# Nanobody substitutions against an archaeal DUF559 protein

A tryptophan on a β-strand marks this site, which also takes in helices bearing phenylalanines, arginines and lysines. The target is a DUF559 domain-containing protein from a Candidatus Bathyarchaeota archaeon, and the binder is a 118-residue nanobody.

Target sequence: MDSTYDDMTNSERKVASYLDELSLRYVFQAPIFLLDLVDRPRIWTPDFYIPRLGVYIEVCGSEDFGERGYKFRDKVYRKNEIPIVFVHTYKDSKDWKSWLRNRIIGIHHKRESDLRKLFKVDQEHHRYADSNDDF

Starting nanobody: QVQLVESGGGLVQAGGSLRLSCAASRSVFILDIMGWYRQAPGKQRELVADIDIDGDTDYADSVKGRFTIARDNAKNTAYLQMNSLKPEDTAVYYCNAFKFDPKGYELWGQGTQVTVSS

Modelled complex:
């Protein structure tokens, strides 16, 4: 689903412009199916999804119920194992891009670690199966 | 449209108790966080207590041990039990609620006066 700048806040536009600079395609207000804290099905719309990186972005504004709201949403995303980054473009005006990059890298480091544990593969000796040789 | 219907305020002697209630006007509407803020004359509005749909609570330090927040998810209703009331608890108490799907939004009640006489 394509996005438009007309539907974005100032902070969302800053993030969208940065993704454009990186030549990363994104979906604005991407719907995601999840279970809430009491296991009821819900559909939420994080601000951005980046298909190439497999991560979501929530752009945090001052009016989004402050820290309490982010704390609650973070609990739901964690319960559903949704890879998401919360970005504060005006609090970290100089470094929010570095924050976003570092968080995305961290998500992918954790994904790799989790996969190695799931498939019982040591980090130094791992091998990804793409055929039935040696497995 | 969803409205928050508040009840339970009034005048009470110091050391007394009151129970505030806050109900959403439509019971099928999901409220992820419900709670109360209060505002005394000349002061900023402050959080008193809130509770999320999972039962996780947050309290202002000034009310811990005296106030208890609870919710009935089936009725979309929150309750604030206020015990050992003090004159400094005198304020207008505003019910507040959040819903986070598909986008978050916030609801406020009209407020109810709580007056604690010495």
């Amino acid at each position: 689903m394509d996005s438009t700048y007309d539907d974005m806040t100032n902070s969302e536009r800053k993030v969208a412009s940065y993704l454009d600079e990186l030549s990363l395609r994104y979906v604005f207000q991407a719907p995601i199916f999840l279970l809430d804290l009491v296991d009821r099905p819900r559909i939420w719309t994080p601000d951005f999804y980046i298909p190439r990186l497999g991560v979501y972005i929530e752009v945090c504004g001052s009016e989004d119920f402050g820290e309490r709201g982010y704390k609650f949403r973070d609990k739901v995303y964690r319960k559903n194992e949704i890879p998401i980054v919360f970005v504060h473009t005006y609090k970290d005006s100089k470094d929010w891009k570095s924050w976003l990059r570092n968080r995305i890298i961290g998500i992918h480091h954790k994904r790799e670690s989790d996969l190695r544990k799931l498939f019982k593969v040591d980090q130094e000796h791992h091998r990804y199966a793409d055929s039935n040789d040696d497995f | 449209q969803v409205q928050l219907v508040e009840s339970g305020g009034g005048l009470v002697q110091a050391g007394g108790s009151l129970r505030l209630s806050c109900a959403a006007s439509r019971s099928v509407f999901i409220l992820d966080i419900m709670g109360w803020y209060r505002q005394a004359p000349g002061k900023q509005r402050e959080l008193v207590a809130d509770i999320d749909i999972d039962g996780d609570t947050d309290y202002a330090d000034s009310v811990k041990g005296r106030f208890t927040i609870a919710r009935d998810n089936a009725k979309n209703t929150a309750y604030l039990q206020m015990n050992s009331l003090k004159p400094e608890d005198t304020a207008v108490y505003y019910c507040n609620a959040f819903k986070f799907d598909p986008k978050g939004y916030e609801l406020w009640g009209q407020g109810t006066q709580v007056t604690v006489s010495s």

Numbering runs sequentially along each chain, following no antibody scheme. All structures and binding changes here are computed, and none is measured at the bench. Each mutant is built on and compared with the working design, the best sequence up to that point.

## 1. Asp32→Ser, Asp52→Asn, Phe100→Leu

With Asp32→Ser, Asp52→Asn and Phe100→Leu, the nanobody is expected to be a much weaker binder. The original aspartates, in CDR1 and CDR2, pair with target Arg42 and Lys75, while CDR3's Phe100 nestles among target Trp44, Phe65 and Phe72. The mutant cannot be placed reliably, so the losses cannot be separated.

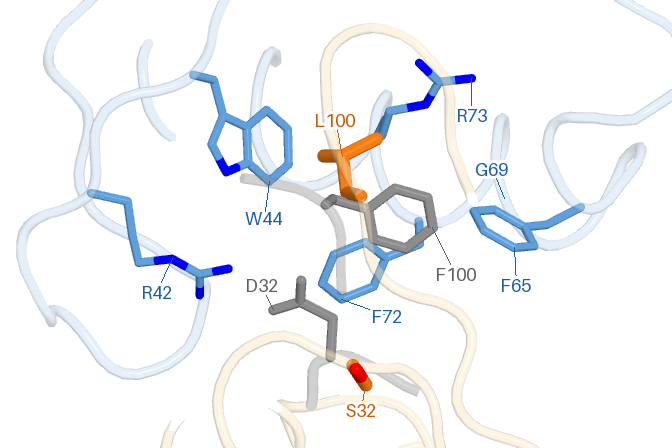
Phe100→Leu and Asp32→Ser overlaid on the earlier pose near target Arg42, Trp44 and Phe72, with old side chains gray, new ones orange and target residues blue. These views use one predicted model apiece and draw its polar contacts as dashes; the text goes by what most predictions agree on, which may be fewer bonds.

## 2. Asp32→Gly, Phe98→Tyr, Glu106→Asp

Asp32→Gly, Phe98→Tyr and Glu106→Asp are predicted to give a far weaker binder. Glycine cannot form a salt bridge to target Arg42, and both CDR3 substitutions alter residues beside target Phe65. No dependable complex emerges to show which matters most.

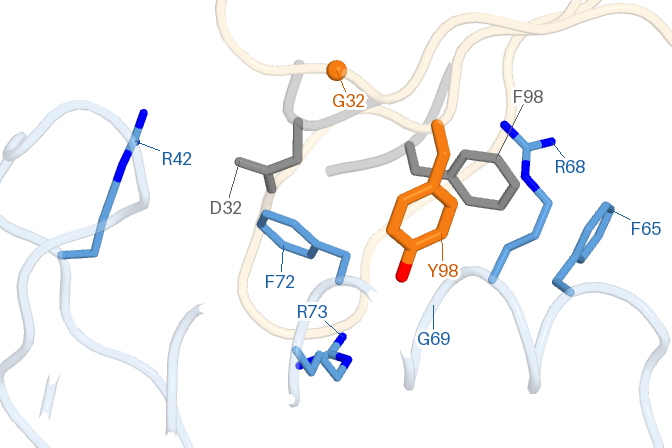
Phe98→Tyr and Asp32→Gly with target Arg42, Phe65 and Phe72.

## 3. Asp54→Gly

The Asp54→Gly mutant is expected to be a stronger binder and becomes the working design. This CDR2 aspartate rests against target Leu37, whereas glycine only grazes Leu37 and Val38. Taking a charge away from a hydrophobic loop may be the benefit.

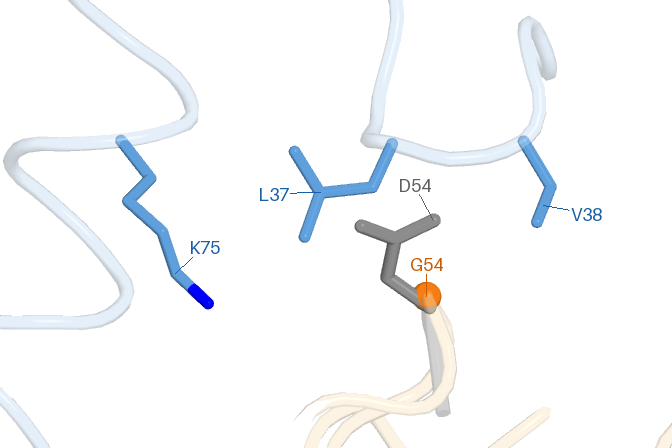
Asp54→Gly beside target Leu37 and Val38.

## 4. Asp52→Glu

Asp52→Glu leaves predicted binding essentially unchanged and is not kept. The longer acid retains target Phe72 and Lys75 as partners. Target Arg68 loses both its salt bridge to this position and its backbone hydrogen bond with binder Asp56, apparently at little cost.

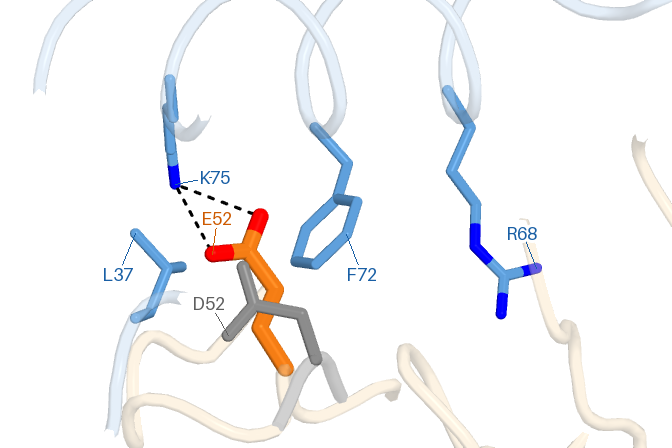
Asp52→Glu among target Arg68, Phe72 and Lys75.

## 5. Asp32→Asn, Pro102→Val, Tyr105→Ile

Combining Asp32→Asn, Pro102→Val and Tyr105→Ile yields a weaker predicted binder. Asparagine still lies against target Phe72 but lacks the charge to pair with Arg42. In CDR3, the backbone hydrogen bond to target Thr45 disappears, and neither new residue holds a lasting contact. Any of these losses could contribute.

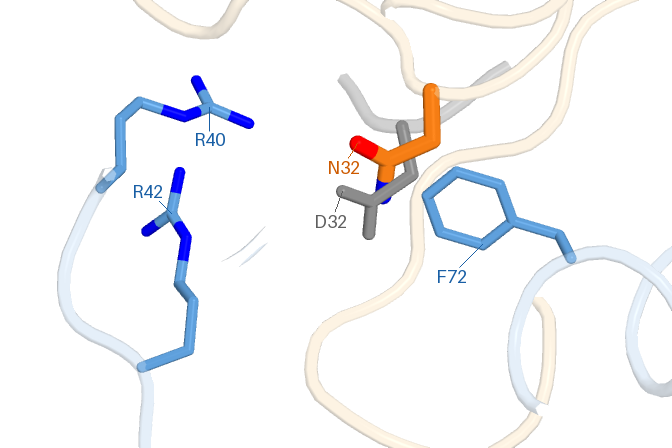
Asp32→Asn near target Arg40, Arg42 and Phe72.

## 6. Gly54→Ile, Thr57→Ser, Asp101→Arg

The mutant carrying Gly54→Ile, Thr57→Ser and Asp101→Arg is expected to bind much more weakly. Binder Asp101 pairs with target Arg42, so arginine could turn attraction into repulsion. Isoleucine might also crowd target Leu37 and Val38. With no trustworthy bound structure, both ideas remain conjecture.

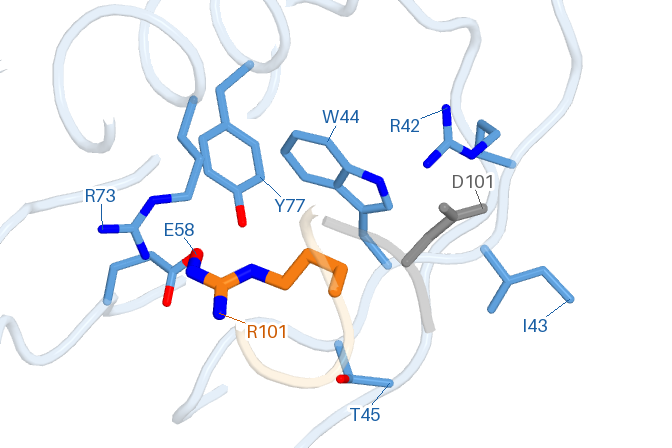
Asp101→Arg with target Arg42, Trp44 and Thr45.

## 7. Ile53→Thr, Lys99→Tyr, Asp101→Ile

Together, Ile53→Thr, Lys99→Tyr and Asp101→Ile are expected to make a stronger binder, and all three enter the working design. Lys99 holds a positive charge close to target Arg42; tyrosine instead lies against that arginine and hydrogen-bonds to it. Binder Phe100 also gains a backbone hydrogen bond to Arg42.

These gains may outweigh the loss of Asp101's salt bridge, of Pro102's bond to target Thr45, and of Ile53's close contact with target Val38 and Phe72.

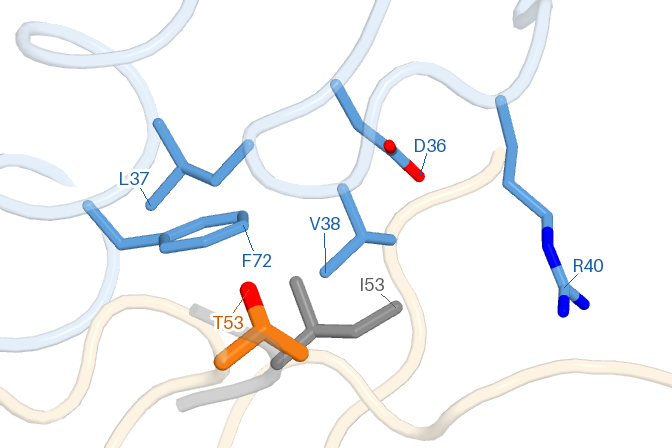
Ile53→Thr beside target Leu37, Val38 and Phe72.

## 8. Asp52→Glu

In the new working design, Asp52→Glu is predicted to give a weaker binder. Glutamate again keeps the salt bridge to target Lys75, while target Arg68 loses its links to binder positions 52 and 56. The same losses are tolerated in mutant 4, so the contacts do not explain the difference.

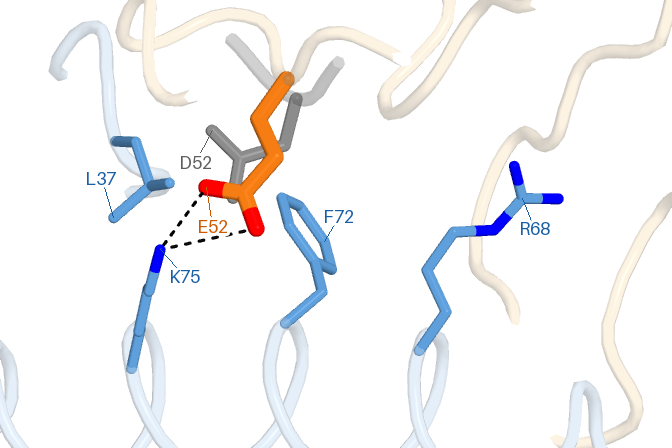
Asp52→Glu with target Arg68, Phe72 and Lys75.

## 9. Tyr99→Gln

Tyr99→Gln alone weakens expected binding. Glutamine scarcely reaches target Arg42, suggesting that the flat aromatic ring is a better partner for arginine. Contacts also shift at target Arg68, which trades its bonds with binder Asp52 and Asp56 for one with Asn96.

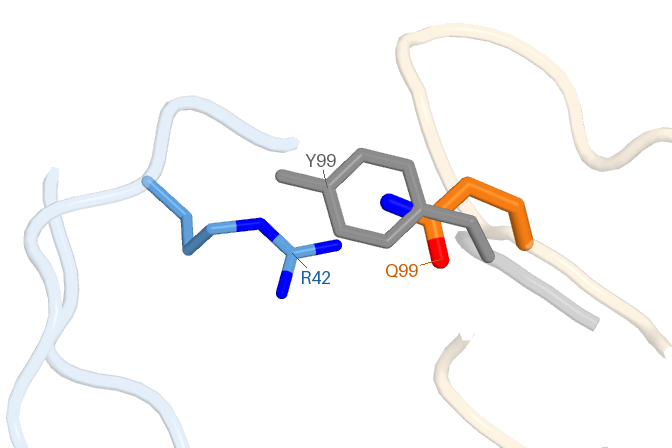
Tyr99→Gln next to target Arg42.

## 10. Phe100→Leu

The Phe100→Leu mutant is modelled as a weaker binder. Phenylalanine fills a pocket lined by target Trp44, Phe65, Gly69, Phe72 and Arg73. Leucine loses touch with Trp44 and Gly69, including the backbone hydrogen bond to Trp44. A smaller, nonaromatic side chain probably fills this space less well.

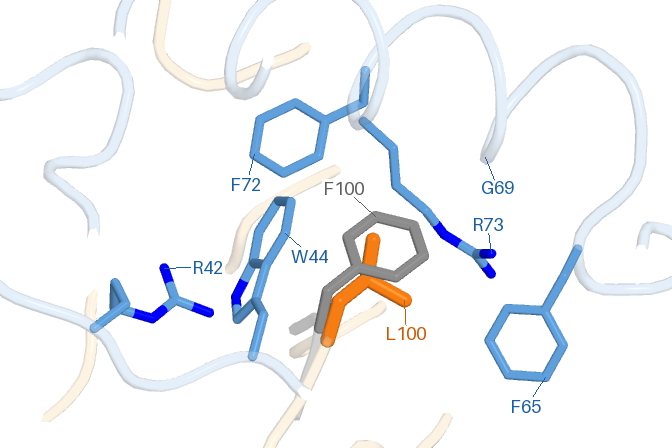
Phe100→Leu amid target Trp44, Phe65, Gly69 and Phe72.

## 11. Asp32→Asn

On its own, Asp32→Asn is expected to produce a far weaker binder, with no reliable placement on the target. Asparagine keeps aspartate's size but drops its charge. The salt bridge to target Arg42 therefore seems to matter much more than any repulsion from nearby target Asp36.

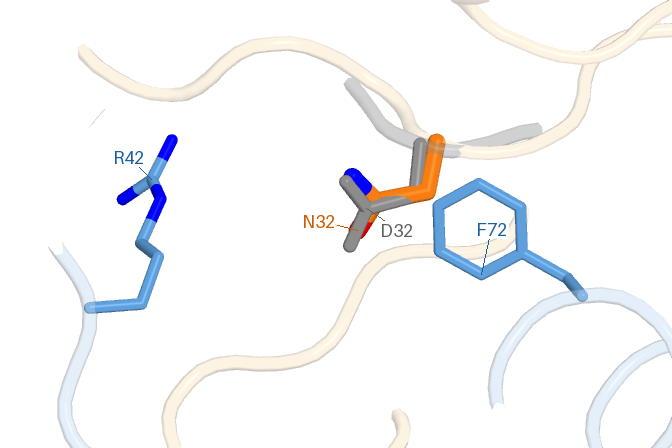
Asp32→Asn with target Arg42 and Phe72.

## 12. Phe98→Leu

Phe98→Leu gives a stronger predicted binder and joins the working design. Both side chains rest on target Phe65, but the loop beyond them gains contacts: binder Ile101 forms a main-chain hydrogen bond with target Thr45, and Pro102 settles against target Trp44 and Glu58. The smaller residue may let CDR3 seat more closely.

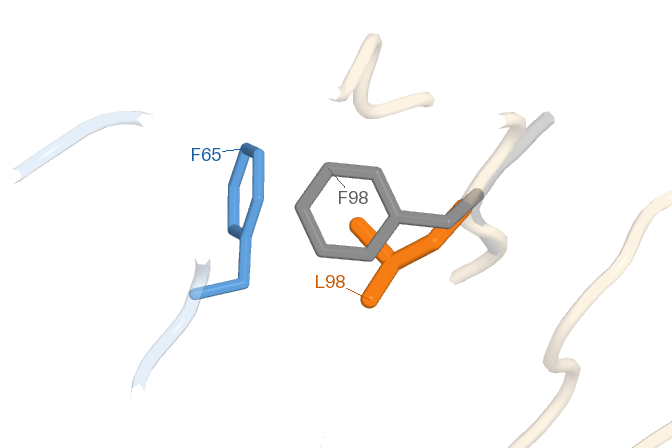
Phe98→Leu beside target Phe65.

## 13. Asp32→Thr

With Asp32→Thr, a much weaker binder is expected, and the complex is no longer predicted with confidence. Threonine can hydrogen-bond but cannot offset the charge of target Arg42, which again points to a need for the acid.

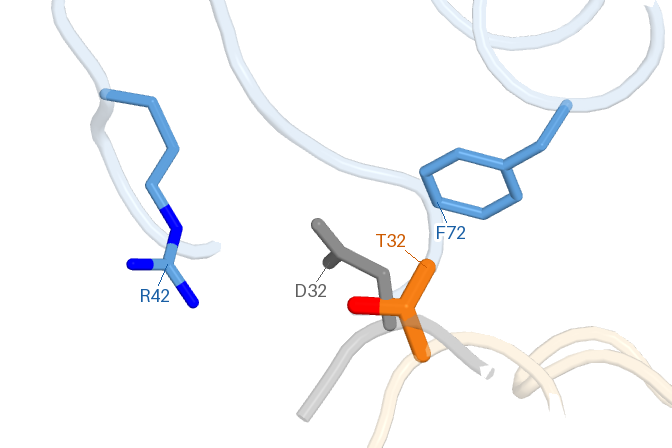
Asp32→Thr near target Arg42 and Phe72.

## 14. Ile101→Thr

The Ile101→Thr mutant is expected to bind comparably, so isoleucine stays. Both residues meet target Thr45 backbone to backbone, which probably explains why this swap of branched side chains matters little.

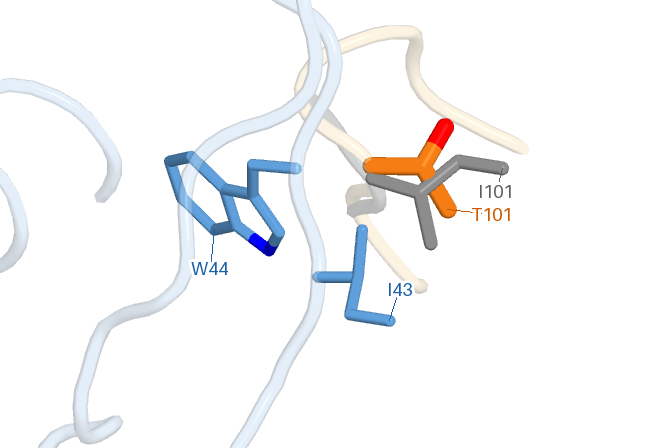
Ile101→Thr alongside target Ile43 and Trp44.

## 15. Ile30→Leu, Phe100→Leu, Pro102→Lys

Ile30→Leu, Phe100→Leu and Pro102→Lys add up to a weaker predicted binder. Leu30 only brushes target Arg40, Leu100 no longer presses on target Trp44 or Phe65, and Lys102 gives up proline's snug fit. New salt bridges, from binder Lys103 to target Asp47 and binder Glu106 to target Arg68, apparently do not compensate.

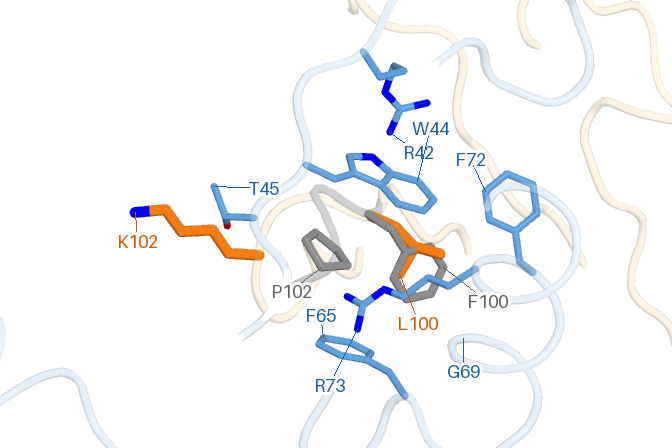
Phe100→Leu and Pro102→Lys with target Trp44, Thr45, Phe65 and Arg73.

## 16. Ile30→Thr, Leu98→Asn, Glu106→Trp

After Ile30→Thr, Leu98→Asn and Glu106→Trp, the nanobody is expected to be a weaker binder. Thr30 exchanges packing against target Arg40 for a hydrogen bond. Binder positions 98 and 106 both let go of target Phe65, and uncovering that ring is a plausible cost.

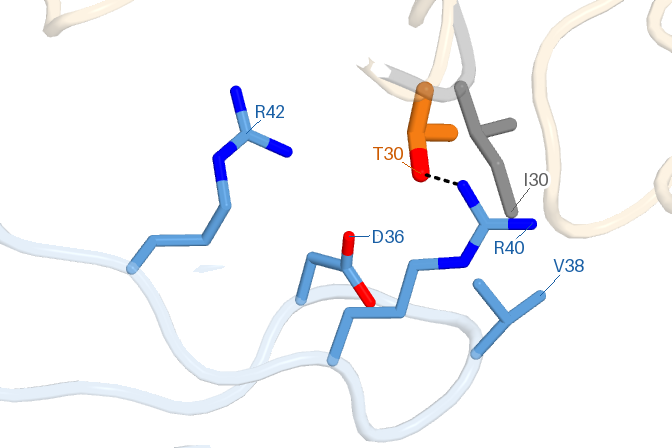
Ile30→Thr near target Val38, Arg40 and Arg42.

## 17. Asp58→Glu, Pro102→Gly, Gly104→Thr

For Asp58→Glu, Pro102→Gly and Gly104→Thr, the prediction is a weaker binder. Binder position 58 stays peripheral, and Thr104 gains contact with target Phe65. Glycine, however, loses proline's packing against target Trp44, Thr45, Pro46 and Glu58, and binder Ile101's main-chain bond goes too, perhaps because the loop loosens.

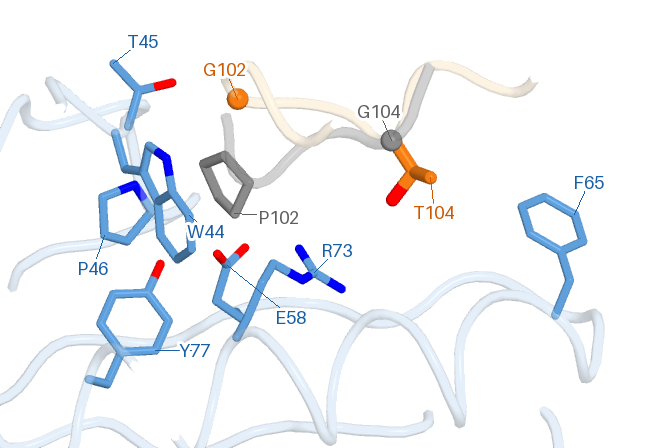
Pro102→Gly and Gly104→Thr with target Trp44, Pro46, Glu58 and Phe65.

## 18. Asp50→Tyr

Asp50→Tyr makes no clear difference to expected binding and is not adopted. Tyrosine keeps this CDR2 position against target Arg68 without the salt bridge, so that charge pair seems replaceable.

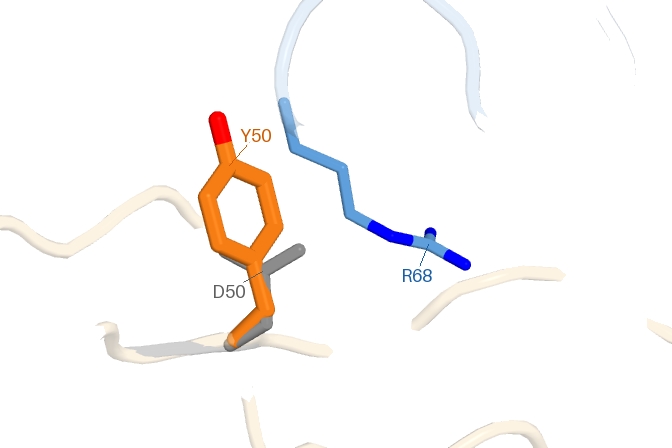
Asp50→Tyr beside target Arg68.

## What this target wants from a binder

The best design overall is mutant 12, which carries Ile53→Thr, Asp54→Gly, Phe98→Leu, Lys99→Tyr and Asp101→Ile. It is expected to be a much stronger binder than the starting nanobody, and its interface is predicted with confidence.

Final sequence: QVQLVESGGGLVQAGGSLRLSCAASRSVFILDIMGWYRQAPGKQRELVADIDTGGDTDYADSVKGRFTIARDNAKNTAYLQMNSLKPEDTAVYYCNALYFIPKGYELWGQGTQVTVSS

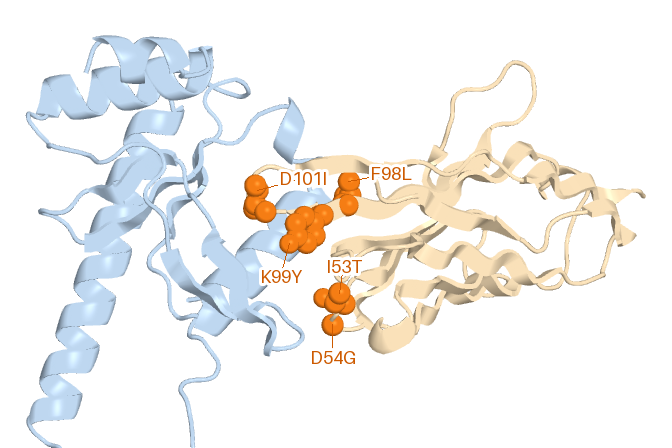
The whole final complex, with the target pale blue, the binder pale orange and side chains that differ from the start as orange spheres.

The predictions favor a binder that meets target Arg42 with a negative charge at position 32 and an aromatic ring at 99. Along the rest of CDR3, they favor leucine at 98 against target Phe65 and phenylalanine at 100 in the pocket beside target Trp44. Proline at 102 also appears useful, though it is only ever replaced alongside other residues. Position 101 bonds through its backbone and accepts isoleucine or threonine.

In CDR2, the predictions prefer glycine to aspartate at 54. Aspartate at 52 is the safer partner for target Lys75, while position 50 tolerates tyrosine. The changes to avoid are leucine at 100, glutamine at 99, possibly a positive charge near target Arg42 and, above all, a neutral residue in place of binder Asp32.